Reshaping a nanobody against the phosphocarrier protein HPr

The target, bacterial HPr: MPQQRVVRSIIVADPQGLHLRQAAECARVAAQFQCQISLKYGDRQAEDCRSPFDILQLGAGYGAEIIIEAVGPDAEQAVREIADILTSSYPA

The starting nanobody: DVQLVESGGGLVQAGGSLRLSCAASGFTFSDYEMYWGRQAPGKGREWVSGINKDGSKTAYASSVKGRFTISRDNAKNTLYLQMNNLKPEDTALYYCVKLDPDYGDDPNRPNWTEYWGQGTQVTVSS

Structure prediction before any mutation:
Amino acid sequence: MPQQRVVRSIIVADPQGLHLRQAAECARVAAQFQCQISLKYGDRQAEDCRSPFDILQLGAGYGAEIIIEAVGPDAEQAVREIADILTSSYPA
Amino acid sequence: DVQLVESGGGLVQAGGSLRLSCAASGFTFSDYEMYWGRQAPGKGREWVSGINKDGSKTAYASSVKGRFTISRDNAKNTLYLQMNNLKPEDTALYYCVKLDPDYGDDPNRPNWTEYWGQGTQVTVSS
């Protein structure tokens, strides 16, 4: 399958911002895909969306605009699923 | 077995400072990213801060950024949280947290299991 590059912007919807449980879910789901998934917030980047710490170090609060980029054969589905997690509110 | 033992909590007036410690045992401490979490009365658990394996990168929840500093001493298997300019809303039970990958059915797709200590109480009075 040809490689795809998919880029999507999302807004963090959780009033607490990105938090530990959400970051862990992103890392778990990202591991299901064959593509390289990265997140960017301002000057910060999580170069591998398979690390909960790397996601949290973005420092993205409520309303932060995060750019999701995936490169690989399943990039479109990966971006959709990661976007769904990042725009959800998770219970504590 | 994994043990995380927090200490350093207490009663402090608003604007004050406290330093929390977490003694870790039962695993190779330097192989893991570590976190602080807290639970305020009547609320769910929330994350506070995190630190990578060698301590070169740190992360903070927006509510504590600029006031709290996480650090670690891998030679002593100890995690720290320096808390400055404390506010009444910081009143909570504070926990040391370790995330473990659980590779269950798929060695490439871990579920992340949270290990929380017993906690140390921080109470900030007006």

The site is a largely helical face of HPr. It includes hydrophobic L20, P52, F53 and L56, and a stretch from R21 to Q32 where alanines alternate with charged and polar side chains. Both chains are numbered sequentially, without an antibody numbering scheme. Every structure and every effect of a replacement is inferred by computation rather than measured. Each mutant is made from, and compared with, the template, meaning the best design so far.

What does I to V at position 51 do? The ranking is essentially unchanged, and the template stays. Either side chain at this CDR2 position only grazes the target's F53, so one carbon fewer appears to matter little.

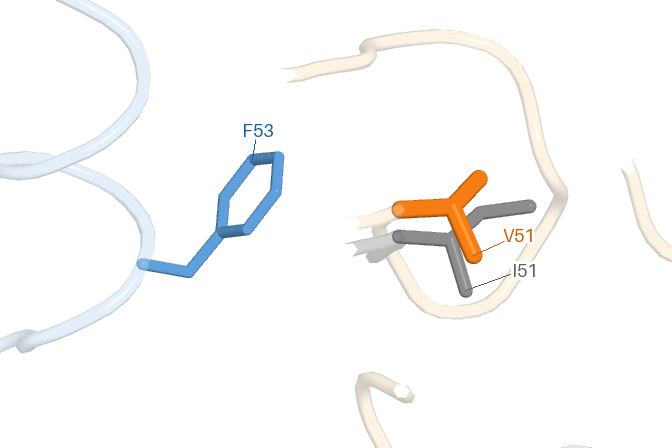
I to V at position 51 near the target's F53, with the old side chain gray, the new one orange and the target blue. Throughout, dashed lines are the polar contacts of just the one model drawn; the text goes by what most predictions agree on, which may be fewer bonds.

How about G to M at position 50, N to L at 52, T to L at 58 and E to K at 114? This mutant ranks far lower and is dropped. It cannot be placed reliably on HPr, so only the old contacts offer clues. The three CDR2 positions lie by the target's F53, where extra bulk may crowd the fit. In CDR3, E114 forms a salt bridge with the target's R21, which lysine would be expected to repel. No single cause can be picked out.

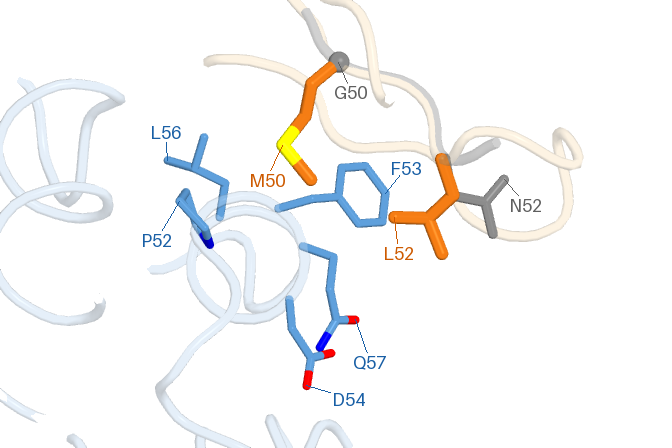
G to M at 50 and N to L at 52, laid onto the template's pose, with the target's P52, F53, D54, L56 and Q57.

What follows from E to D at position 33? Predicted binding holds level, and E stays. The shorter acid in CDR1 still rests against the target's F53, suggesting some tolerance for length here.

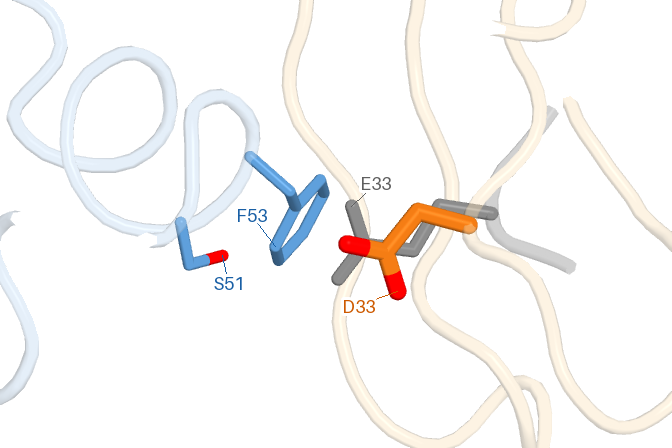
E to D at position 33, with the target's S51 and F53.

What if Y goes to F at position 35, T to N at 58, A to I at 59 and N to D at 108? The mutant is predicted to bind more weakly and is set aside. In CDR1, F35 keeps tyrosine's contacts with the target's L20, F53 and L56, but lacks the hydroxyl that hydrogen-bonds to the F53 backbone. I59 adds a contact with F53, while positions 58 and 108 lose their faint ones and framework W47 parts from the target's H19 and L20. The missing hydrogen bond is a plausible cost, though it is not tested alone.

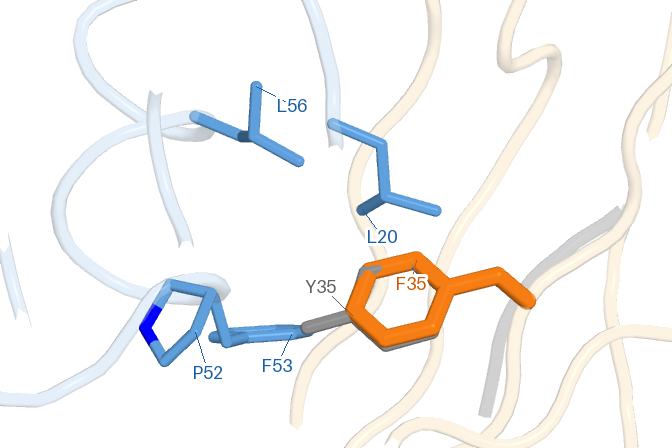
Y to F at position 35, with the target's L20, P52, F53 and L56.

And R to K at position 109? It ranks about level, so the template is unchanged. In CDR3, arginine lies against the target's A31 and Q32 and hydrogen-bonds to the Q32 backbone. Lysine keeps none of this, which suggests those contacts contribute little.

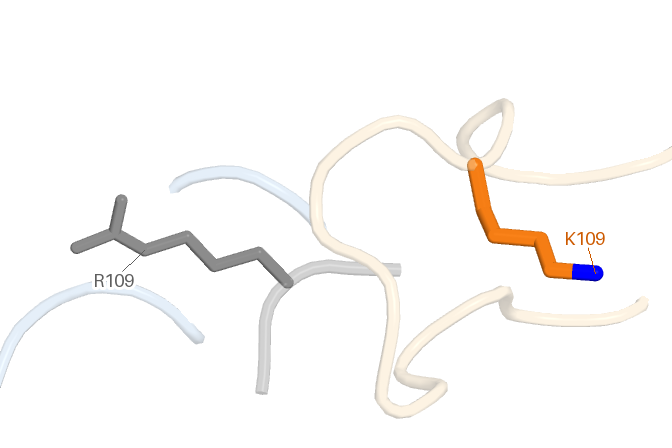
R to K at position 109, with the old binder laid onto the new pose.

What comes of E to G at position 33 with T to L at 58? The ranking falls steeply, no dependable binding arrangement emerges, and the pair is discarded. Glycine removes a side chain that meets the target's F53, while leucine puts a larger, greasy group near F53 and Q57. Leucine at 58 is also in the earlier mutant that could not be placed, making it a suspect, but either replacement could be responsible.

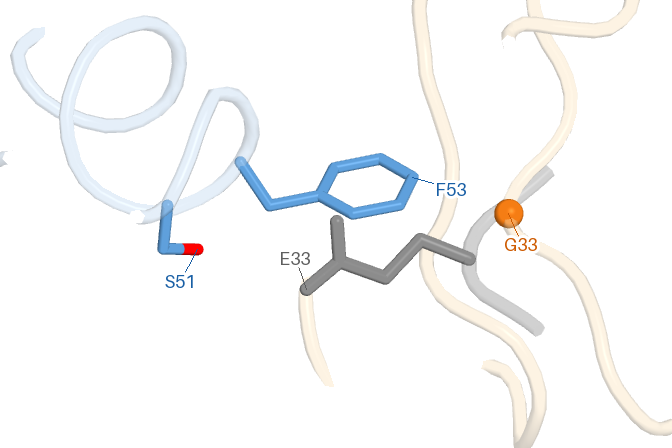
E to G at position 33, with the target's S51 and F53.

How does the nanobody fare with I to V at position 51, P to L at 101, W to Y at 112 and E to F at 114? It ranks higher and becomes the template, carrying all four forward. In CDR3, W112 lies against the target's A24, A27 and P52, whereas Y112 meets A24 and R28 and hydrogen-bonds to E25. F114 gives up the salt bridge to lie against L20 and R21, whose side chain offers a ring some nonpolar surface. L101 brushes A27, R50 and P52, where proline has no lasting contact, and the binder's P110 now meets R28 and A31. Since V51 alone made no difference, the gain probably comes from the CDR3 replacements as a group.

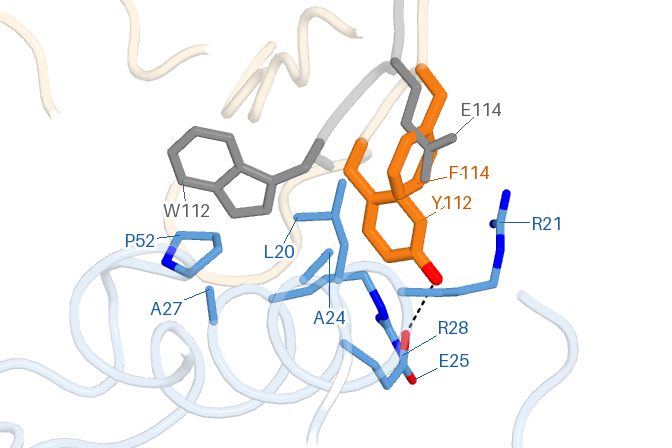
W to Y at 112 and E to F at 114, with the target's L20, R21, A24, E25, A27, R28 and P52.

What about N to S at position 108? The ranking hardly moves, and N is retained. Asparagine in this CDR3 position only skims the target's A31 and Q32, and serine skims Q32, so little seems to be at stake.

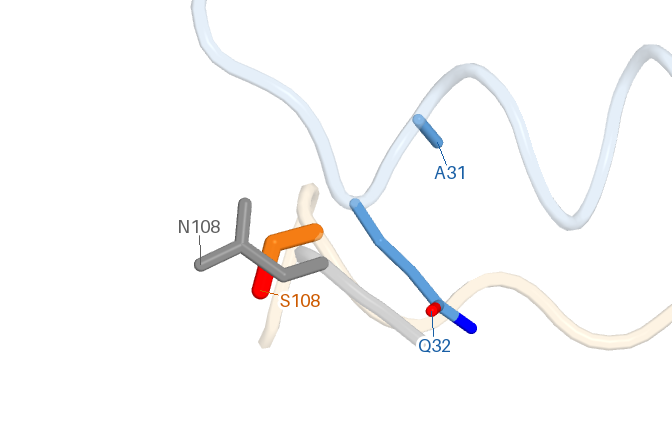
N to S at position 108, with the target's A31 and Q32.

What is the effect of L to F at position 99 with Y to W at 103? Predicted binding is tighter, and both enter the template. F99 keeps leucine's contacts with the target's A24 and P52 and adds A27. W103 settles against A31, which tyrosine only grazes. Alanines leave room on a helix surface, and larger rings plausibly cover it better, though the two CDR3 replacements share the credit. Elsewhere, the binder's E33 gains contact with S51, and its P110 with Q32.

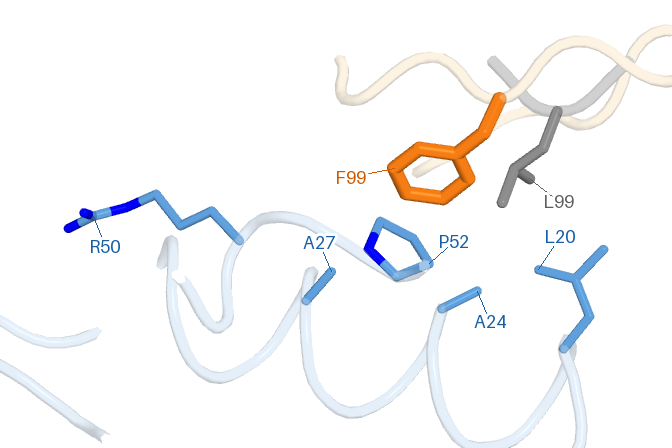
L to F at position 99, with the target's L20, A24, A27, R50 and P52.

What does N to S at position 111 bring? No appreciable change in rank, so the template stands. Both small polar residues sit at the fringe of the interface, just brushing the target's R28.

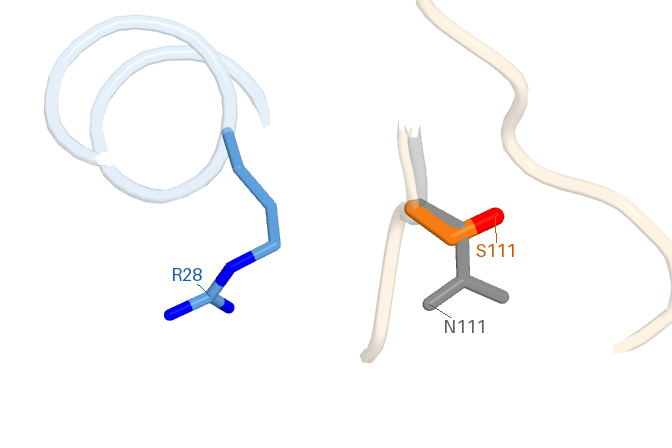
N to S at position 111, with the target's R28.

How do N to A at position 52 and F to L at 99 play out? The mutant is predicted to bind much more weakly and is not kept. A52 still touches the target's F53, but L99 loses A27. The binder's E33 also parts from S51, and its Y112 lies less closely against E25. This fits a preference for a ring at 99, but leucine served there in earlier templates, so trimming N52 may account for much of the drop.

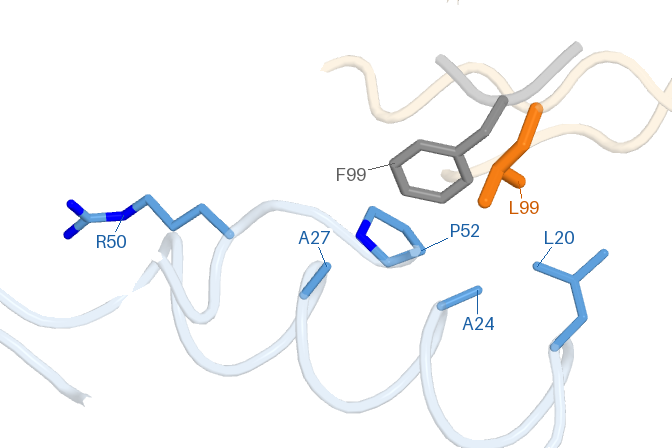
F to L at position 99, with the target's L20, A24, A27, R50 and P52.

What happens with S to D at position 56 and T to I at 113? The pair ranks lower and is left behind. Neither position, in CDR2 and CDR3 respectively, holds a contact with HPr before or after. Yet the binder's Y112 loses its hydrogen bond to E25 and its P110 leaves A31, while L101 picks up R28, pointing to an indirect effect on CDR3.

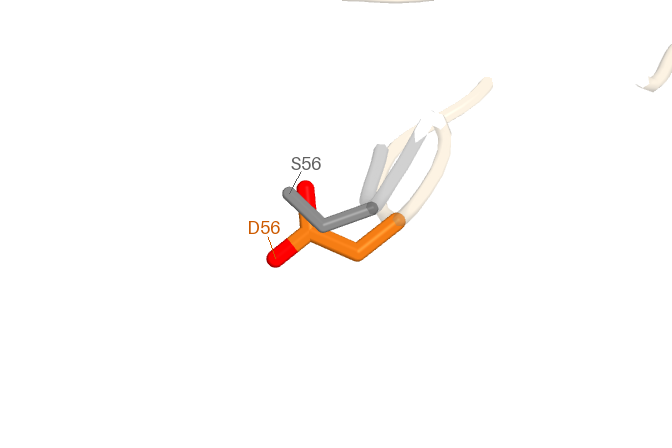
S to D at position 56.

And T to I at position 113 by itself? This too ranks lower, so T stays. The same contacts change, including the bond from Y112 to the target's E25. Threonine sits between two interface rings and may help position them without touching HPr itself.

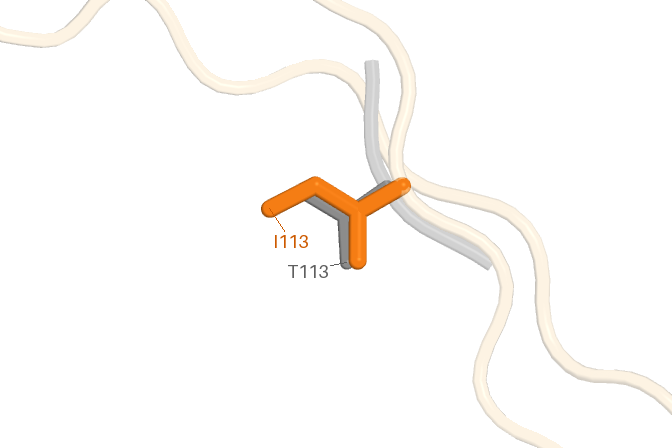
T to I at position 113.

What results from K to R at position 57, F to L at 99, L to D at 101 and P to V at 110? Predicted binding is far weaker, and the template is kept. The nanobody shifts on HPr. R57 stays against the target's F53 and gains a salt bridge with D54, but CDR3 loses much of its hold: L99 retains only P52, D101 lets go of A27, and V110 leaves A31 and Q32. Framework R45 also comes near the like-charged target R21. The salt bridge apparently cannot offset these changes, and a charged aspartate seems poorly suited to an alanine patch.

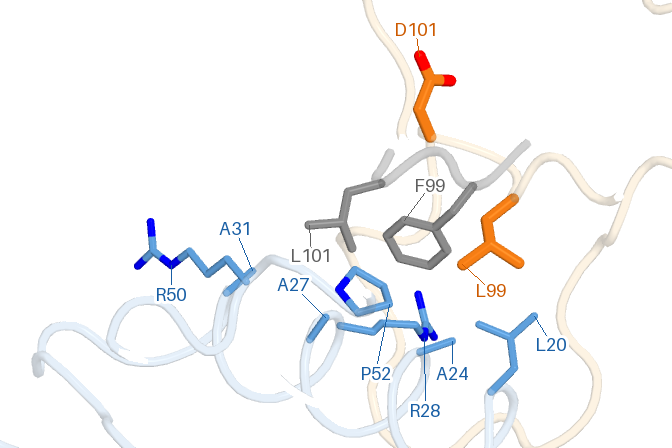
F to L at 99 and L to D at 101, with the target's L20, A24, A27, R28, A31, R50 and P52.

What does S to D at position 56 do on its own? It ranks on a par with the template and is not adopted. Neither residue engages HPr, which supports isoleucine at 113 as the cause of the earlier pair's decline.

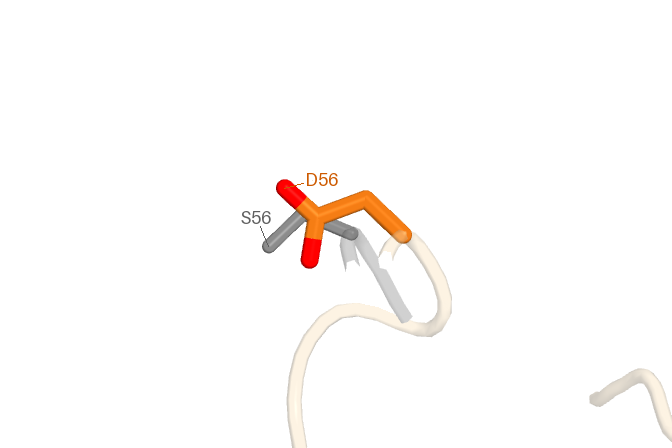
S to D at position 56.

What about D to Y at position 102? The mutant ranks higher and becomes the template. Neither side chain at this CDR3 position has a lasting contact with HPr, so the contacts do not explain the gain.

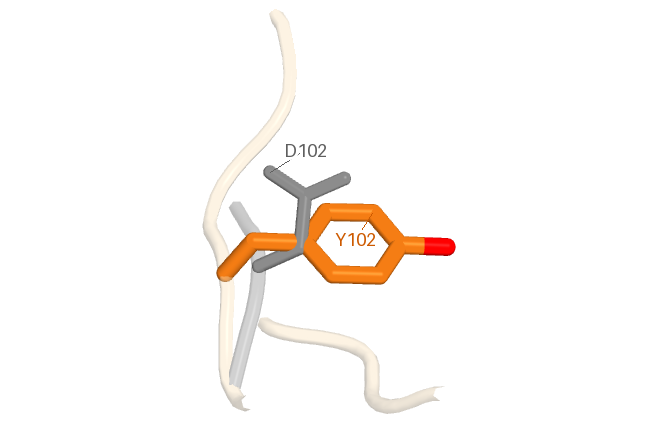
D to Y at position 102.

That mutant is the best design overall and ranks far higher than the start, with a confidently predicted interface. It carries V51, F99, L101, Y102, W103, Y112 and F114.

Its sequence: DVQLVESGGGLVQAGGSLRLSCAASGFTFSDYEMYWGRQAPGKGREWVSGVNKDGSKTAYASSVKGRFTISRDNAKNTLYLQMNNLKPEDTALYYCVKFDLYWGDDPNRPNYTFYWGQGTQVTVSS

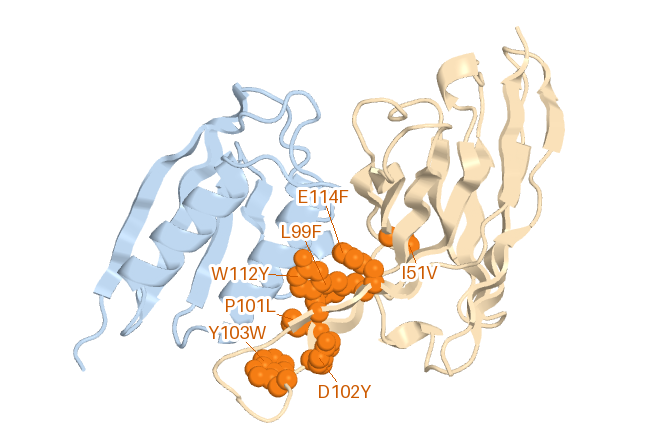
The whole final complex, with HPr pale blue, the nanobody pale orange and the side chains that differ from the start as orange spheres.

What, then, does HPr want from a binder? The predictions favor covering two neighboring patches. Around the target's L20, F53 and L56, they favor keeping the nanobody's aromatic Y35 and W47, including the tyrosine hydroxyl that reaches the F53 backbone. An acid at 33, N52, K57 and a small A59 complete the surround of F53.

Along the target's helix from R21 to Q32, they favor aromatic and hydrophobic CDR3 side chains: F99 over A24, A27 and nearby P52, L101 and W103 at A31, P110 against R28, A31 and Q32, F114 by L20, R21 and A24, and Y112 hydrogen-bonding to E25. T113 and Y102 are preferred even without direct contacts, while positions 51, 56, 108, 109 and 111 tolerate the replacements tried.

Isoleucine at 113 is best avoided. On the less certain evidence of combined replacements, so are added bulk at 50, 52 and 58, stripped side chains at 33 and 52, a smaller residue at 99, an acid at 101, loss of proline at 110, and positive charge facing the target's R21.